Researcher: The target is the RibT protein from Lactobacillaceae.

Target sequence: MLIPYSEEYKKITMGFLSYRKELKDVDFLTDELRLLQTPKHQLYLYKRGPERDFIGIIATDIGEDFVYVRYLCLNPAYRTGKNIYRIFDDLQNTNKNKHILSSIELSRMTNSWKRDRELTGKNNG

Starting minibinder: MRKLLVPLGIMDGFLILEVPLEPSEIVKVLDDKSVQVITRDPENPKVLRTYTLEELVEKGIEQNGHDPVEVDYESASIFESRDGLVIVMKLKKN

Predicted structure:
């Protein structure tokens, strides 16, 4: 389940973002979180069900016909292909008629998800 | 002065460029979508270098050993972050 960011989630969201080496400095992290709340961006928290804990965050940049996944920061215990595919499925469902793109770091996983959905059925809305 | 590396990806007919920045640098996007790299000094900013989108694409292609591509530069979307910027452009259709 994708949960749009709100200020009540600031502390846990900063915790997930800090998994990135580039954002371990608190001033960088605070500035990045501010940037992710501006137009053309969408920040989500992710949980596997309504009564479950958050397992990570997804930071996206929004284009006219694409969504670019900038960060995918998951609790290490939940970094599984199943959870990652669920996240991409939910992103596509939320952004019908848009291409899901990703950072080059994530491109292998994103392309694997796209290929799997082509082989097992259409994942596009 | 470090060498500029421009990671390049292609996905769903889009070209993706990732332009890293040092902590001491910021970027300014000009009206023609050229990119200026500027010192992070609000009292005394200095332009370190300027790139056109065409130069960034060419550099990305060369450094990553990619075949030449035709790009719709007017389609470019540019997104800033604290450690770089992301440029997403459509590939031209044959």
């Amino acid at each position: 389940m994708l949960i749009p960011y709100s200020e009540e989630y600031k502390k846990i969201t900063m915790g997930f973002l800090s998994y990135r080496k580039e954002l371990k400095d608190v001033d960088f992290l605070t500035d990045e979180l501010r940037l992710l709340q501006t137009p053309k961006h969408q920040l989500y928290l992710y949980k596997r069900g309504p009564e479950r804990d958050f397992i990570g965050i997804i930071a996206t940049d929004i284009g006219e016909d694409f969504v670019y996944v900038r960060y995918l920061c998951l609790n290490p215990a939940y970094r599984t292909g199943k959870n990652i595919y669920r996240i991409f499925d939910d992103l596509q469902n939320t952004n019908k008629n848009k291409h899901i793109l990703s950072s080059i770091e994530l491109s292998r996983m994103t392309n694997s998800w796209k290929r799997d959905r082509e082989l097992t059925g259409k994942n596009n809305g | 002065m470090r060498k500029l590396l421009v990671p390049l990806g292609i996905m769903d007919g889009f070209l993706i460029l990732e332009v890293p920045l040092e902590p001491s640098e910021i970027v300014k996007v000009l009206d023609d979508k050229s990119v200026q790299v500027i010192t992070r000094d609000p009292e005394n900013p200095k332009v370190l270098r300027t790139y056109t989108l065409e130069e960034l694409v060419e550099k990305g292609i060369e450094q990553n050993g990619h075949d030449p591509v035709e790009v719709d530069y007017e389609s470019a979307s540019i997104f800033e972050s604290r450690d770089g910027l992301v440029i997403v452009m459509k590939l031209k259709k044959n």

Modeller: Every structure and every effect on binding discussed here is a computed prediction, not a measurement.

Researcher: The first step changes the binder at two places, F79Y and V86E. Is this variant predicted to outperform the starting design at binding?

Modeller: No, they perform alike. On the binder's sixth strand, the tyrosine keeps the old ring's contacts with target D61, I62 and F66, reaches K40 and hydrogen-bonds to the I62 backbone. On the next binder strand, E86 forms a salt bridge with target R70 but sits near the negative D61. Gains and costs may cancel, and the starting design remains the current lead.

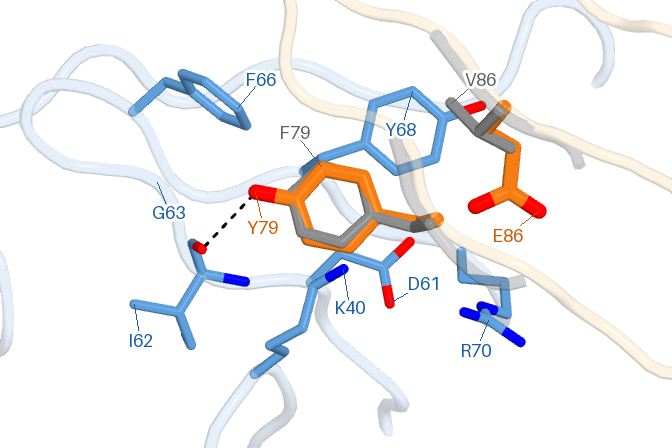
F79Y and V86E near target D61, I62, F66 and R70, with old side chains gray, new ones orange and target residues blue. The close-ups each come from a single predicted structure, whose polar contacts are dashed; a bond that most other predictions lack is treated as absent in the text.

Researcher: Is predicted binding diminished in the E18L variant?

Modeller: No, it is about the same, and the change is not kept. On the binder's second strand, E18 hydrogen-bonds to target Y68 and the backbone of I104. Leucine gives up those bonds but still rests against target I104, which suggests they add little overall.

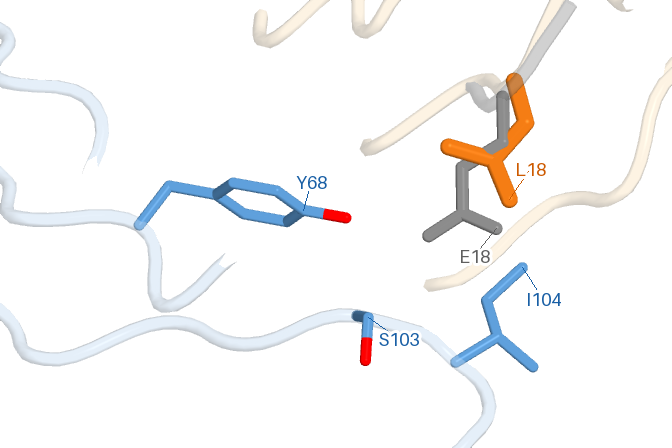
E18L beside target Y68, S103 and I104.

Researcher: Is F14N an improvement or a regression?

Modeller: Neither; its modelled binding is on par. Binder F14, on that same strand, lies against target D65, F66, H99 and L101, whereas asparagine reaches only L101. The contacts don't explain why that loss is tolerated. The current lead keeps F14.

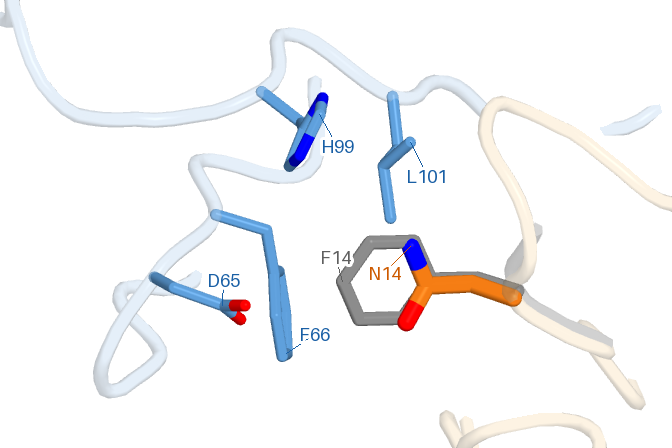
F14N beside target D65, F66, H99 and L101.

Researcher: Does the variant with R82V and D83S outperform the current lead?

Modeller: Yes, it is predicted to bind better, and both changes carry forward. In this binder loop, valine loses the arginine's salt bridge to target D31 and its contact with F28, but still touches D31 and E32 and keeps the backbone hydrogen bond to E32. Serine stays against target E22 without the aspartate's negative charge. Relief of that repulsion is a plausible reason, though this step cannot separate the two changes.

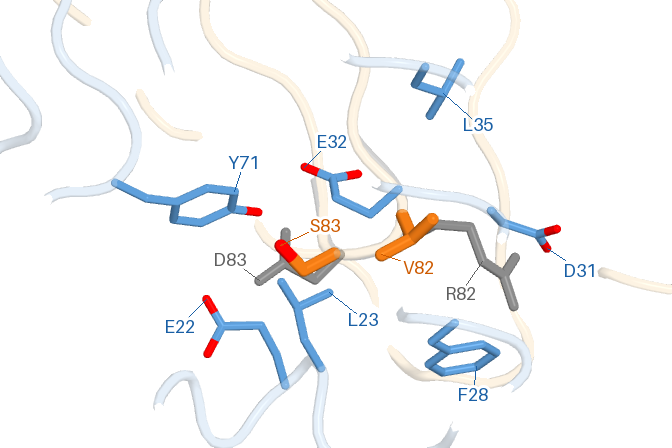
R82V and D83S near target E22, F28, D31 and E32.

Researcher: Does I16H diminish binding to the target?

Modeller: No, computed binding holds level. On the binder's second strand, histidine keeps the isoleucine's contact with target Y68, adds I104 and hydrogen-bonds to the backbone of S102. The cost of taking a polar ring out of water may offset these additions. The binder keeps I16.

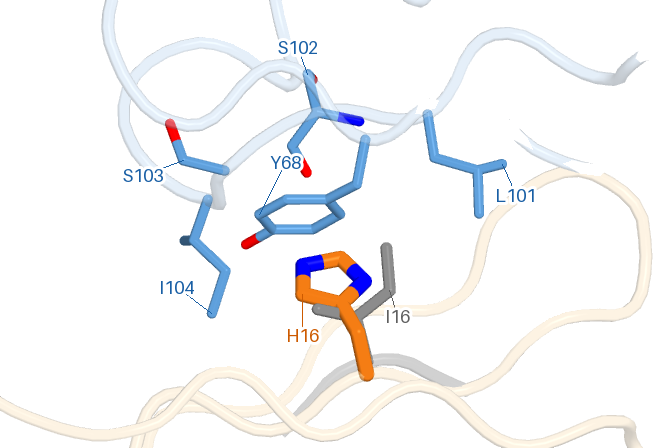
I16H beside target Y68, S102 and I104.

Researcher: In terms of binding, is G9V with F79N an improvement or a regression?

Modeller: A predicted regression, so neither is kept. On the binder's first strand, valine leans on target I104, which glycine only grazes. On the sixth strand, the current lead's F79 spans target K40, H41, D61, I62 and F66, while asparagine retains only D61. Binder E80 also loses its backbone hydrogen bond to target R70. Losing the ring seems the likelier cause, but G9V could contribute.

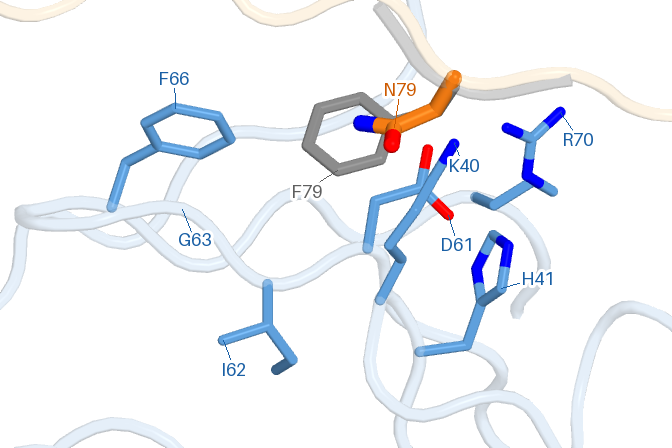
F79N among target K40, H41, D61, I62 and F66.

Researcher: Does S77A outperform the current lead?

Modeller: No, the two are predicted to bind alike, and S77 stays. Either small side chain on the binder's sixth strand touches target F66, so the hydroxyl appears dispensable.

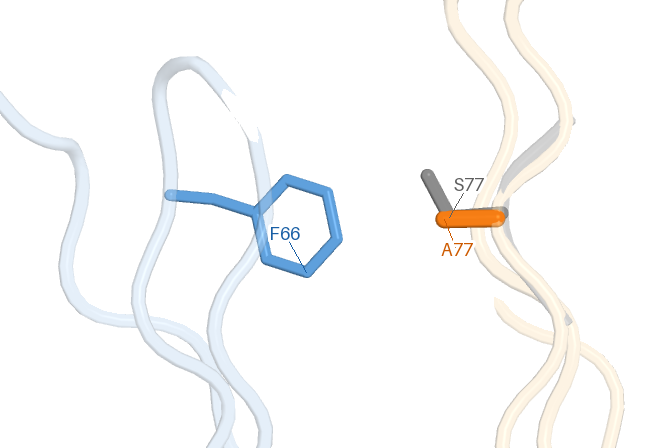
S77A beside target F66.

Researcher: The next step pairs G9M with S83K. Is binding diminished?

Modeller: No, it is expected to be much the same. Methionine extends over target I104 and S107. In the binder loop, lysine turns the contact with target E22 into a salt bridge and touches Y71, but also approaches the positive R20. With both charges nearby, attraction and repulsion may balance. Neither change is adopted.

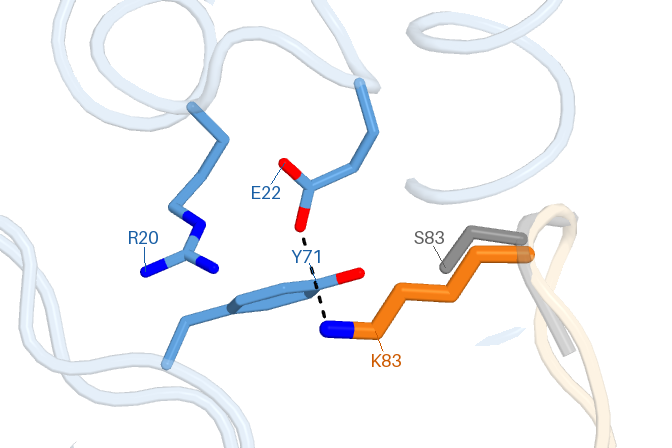
S83K near target R20, E22 and Y71.

Researcher: Is F14Y with F79M a gain or a loss against the current lead?

Modeller: A loss in predicted binding, so both phenylalanines stay. Binder Y14 still lies against target F66, H99 and L101, giving up only D65. Methionine at 79 keeps target D61 and F66, adds Y68 and makes a backbone hydrogen bond to R70, but no longer reaches K40, H41 or I62. Elsewhere, binder I16 slips off target Y68. A flexible hydrophobic chain may be a poor substitute for a flat, rigid ring, although the tyrosine could share the blame.

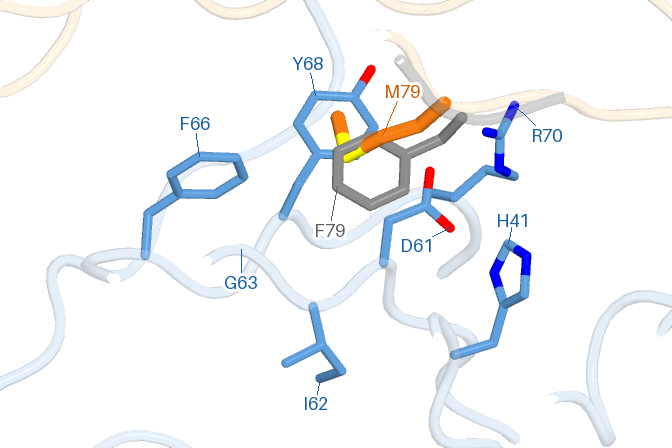
F79M among target D61, I62, F66, Y68 and R70.

Researcher: Does V88I outperform the current lead at binding?

Modeller: No, predicted binding is on par. On the binder's seventh strand, valine touches target F66, and the larger isoleucine also reaches Y68 and L101. There seems to be room for the extra carbon but little reward, and V88 remains.

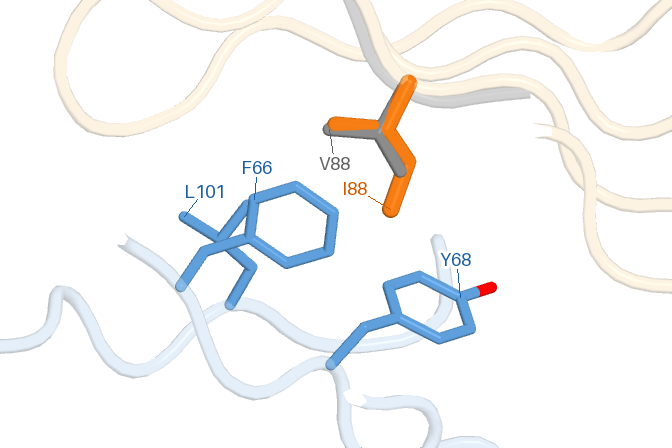
V88I beside target F66, Y68 and L101.

Researcher: Is binding diminished when F14R and F79E come together?

Modeller: Yes, predicted binding falls sharply, and both are dropped. Each new charge finds a partner: binder R14 forms a salt bridge with target D65, and binder E79 forms one with target K40. Yet both positions lose target F66, and the glutamate also leaves H41 and I62 while staying beside the acidic D61. Charged groups are costly to pull out of water, so the bridges probably cannot repay the loss of two aromatic rings. This step doesn't show how the damage divides between them.

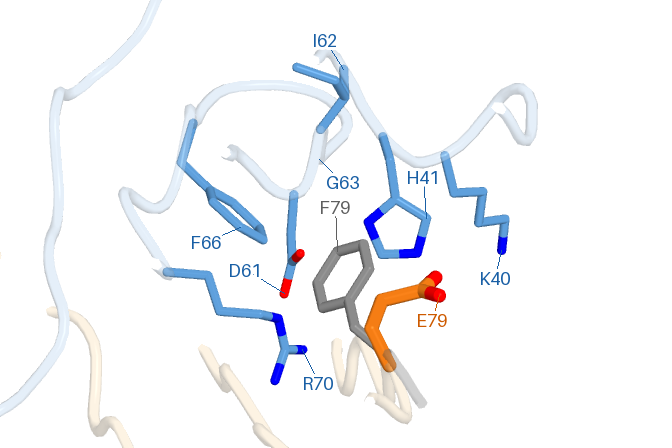
F79E among target K40, H41, D61, I62, F66 and R70.

Researcher: Is S81K an improvement or a regression over the current lead?

Modeller: An improvement in computed binding, and it joins R82V and D83S in the current lead. On the binder's sixth strand, serine only brushes target E32, L35, R70 and Y71. Lysine is long enough to lie against R70 and Y71, and binder E18 picks up a contact with target S103. Since lysine and arginine are both positive, the benefit more likely comes from packing by the lysine's hydrocarbon stem than from charge pairing.

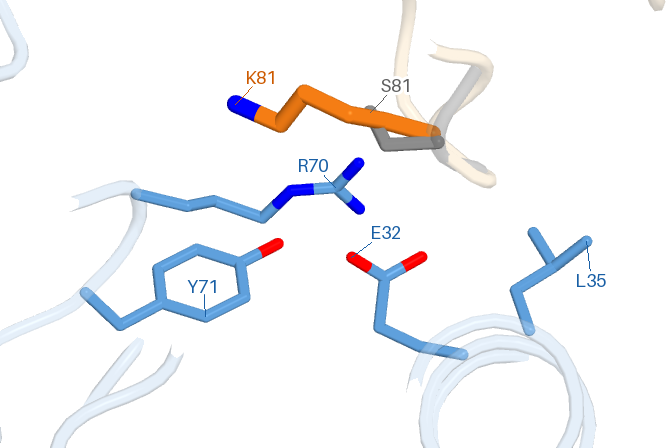
S81K near target E32, L35, R70 and Y71.

Researcher: Does the F79R variant outperform that design?

Modeller: No, it is predicted to bind far worse, and F79 stays. Arginine touches target K40 and D61 and hydrogen-bonds to the I62 backbone, but it gives up the ring's packing against H41, I62 and F66 and puts a positive charge near K40. As the only change in this step, it shows that position 79 matters in its own right. Repulsion may contribute, but the common thread is the ring: every variant lacking one here fares worse, while the tyrosine variant holds level.

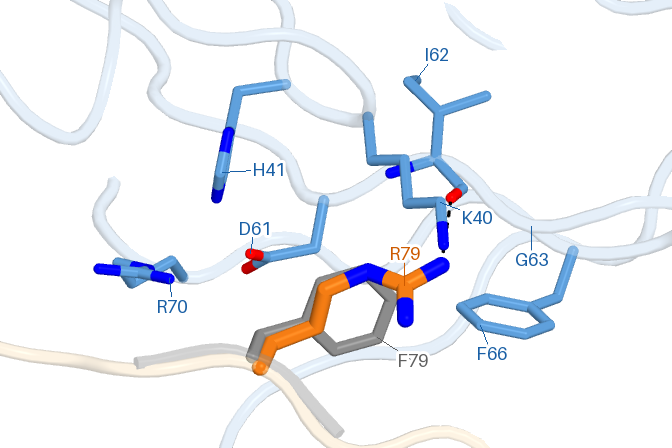
F79R among target K40, H41, D61, I62 and F66.

Researcher: Does combining G9M with V88I diminish binding?

Modeller: No, modelled binding is undiminished, though no better, and neither is kept. Binder M9 again covers target I104 and S107, and binder I88 again adds target Y68 and L101 to its contact with F66. Even together, these extra contacts seem to bring no net benefit.

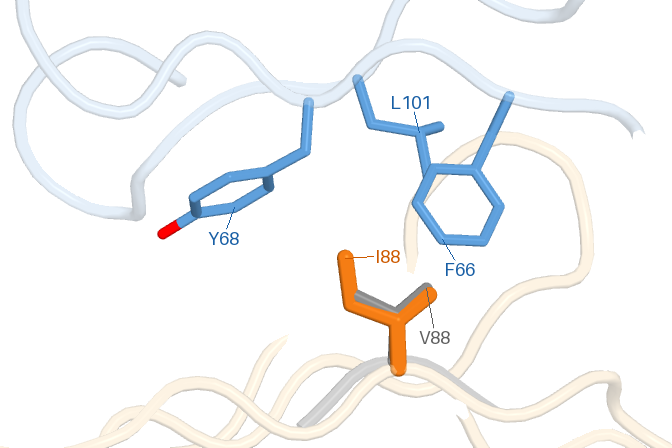
V88I next to target F66, Y68 and L101.

Researcher: Is G9M by itself an improvement or a regression?

Modeller: Neither; it is expected to bind on par with the current lead, which keeps G9. Methionine reaches from the first strand to target I104 and S107, where glycine has almost no contact. With no second change involved, it looks neutral in itself, which suggests it isn't masking a gain or a loss from S83K or V88I in the paired steps.

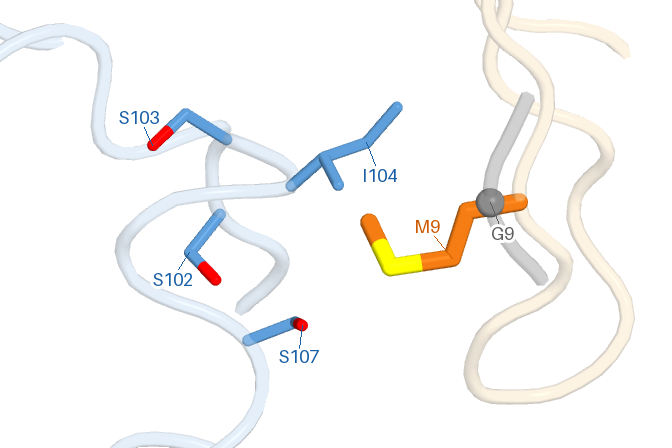
G9M beside target S102, S103, I104 and S107.

Researcher: Does G9M with V86T outperform the current lead?

Modeller: No, they are predicted to perform alike, and neither change carries forward. The methionine makes the same contacts as before. On the binder's seventh strand, threonine rests on target Y68 just as valine does, while binder K81 loses touch with target Y71. Threonine has nearly the same branched shape as valine, which may be why its hydroxyl is tolerated.

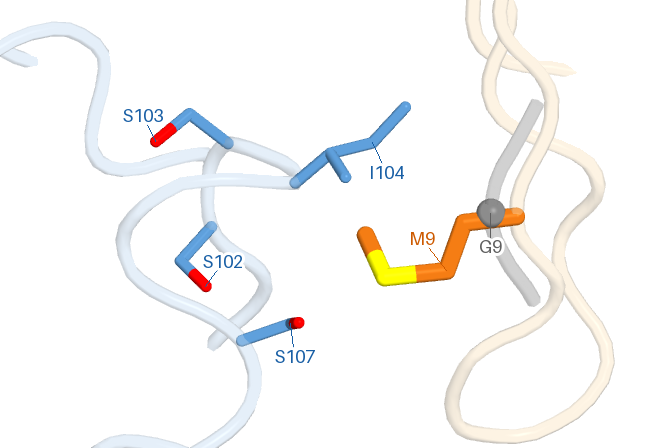
G9M near target I104 and S107.

Researcher: Is binding diminished in the variant with I16V and V88A?

Modeller: Yes, computed binding is weaker, so I16 and V88 stay. Both changes shorten hydrophobic side chains on the binder's strands. Valine at 16 keeps target Y68 but loses L101, and alanine at 88 still touches target F66. Further off, binder M11 loses target T110 and K114 while gaining S102, and binder F14 loses target D65. Removing bulk may let this face settle differently on the target, but neither change can be singled out.

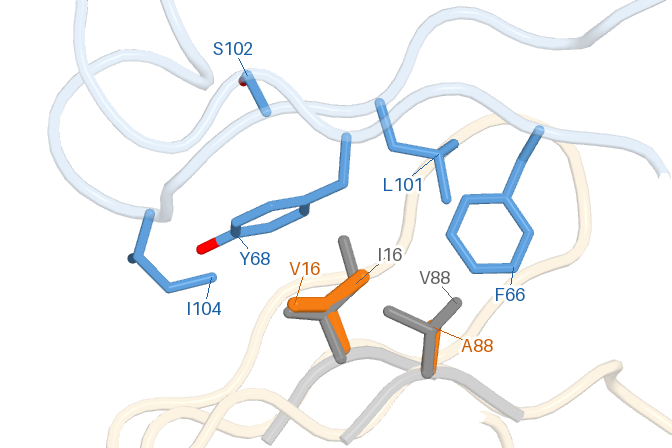
I16V and V88A near target F66, Y68 and L101.

Researcher: In terms of binding, is R40L with S83A an improvement or a regression?

Modeller: A predicted regression, and neither is adopted. Both positions lie in binder loops, with R40 resting on target F28 and S83 on target E22. Neither leucine nor alanine holds a lasting contact with the target. Leucine may lack the arginine's reach, and alanine lacks a polar group to suit the neighbouring glutamate. Either loss, or both, could account for the result.

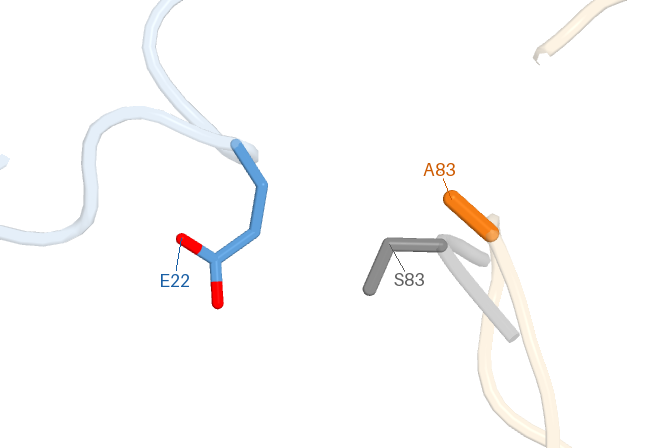
S83A beside target E22.

Researcher: Which design comes out best overall?

Modeller: The one carrying S81K, R82V and D83S. It is predicted to bind better than the starting design, and its interface is modelled with confidence.

Final sequence: MRKLLVPLGIMDGFLILEVPLEPSEIVKVLDDKSVQVITRDPENPKVLRTYTLEELVEKGIEQNGHDPVEVDYESASIFEKVSGLVIVMKLKKN

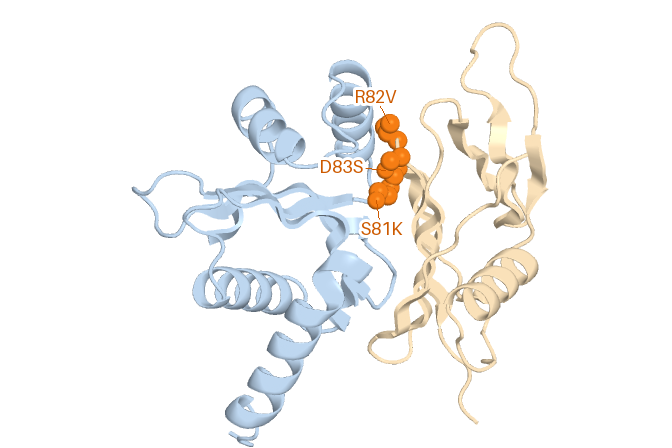
The final complex, with the target pale blue, the binder pale orange and the side chains changed by S81K, R82V and D83S as orange spheres.

Researcher: What does this target want from a binder?

Modeller: The predictions favor a face of binder strands that covers target F66, Y68 and L101 with largely hydrophobic side chains. The clearest preference is an aromatic ring at binder 79, spanning target K40, H41, D61, I62 and F66. They also favor keeping the bulk of binder I16 and V88, and a valine-shaped residue at 86. Binder M11, D12 and K90 extend the interface, and the E80 backbone bonds to target R70, but no step tests those positions.

The predicted gains come at binder 81 to 83: a long side chain at 81 lying against target R70 and Y71, then valine and serine together beside the acidic target residues D31, E32 and E22. At 83, a polar side chain without negative charge seems to suit.

The predictions argue against replacing the ring at 79 with a charged, small polar or flexible side chain, against shrinking 16 and 88 together, and against giving up the loop contacts at 40 and 83 together. Binder positions 9, 14, 18 and 77 each tolerate a single substitution without gain, and an added contact or salt bridge does not by itself mean better predicted binding.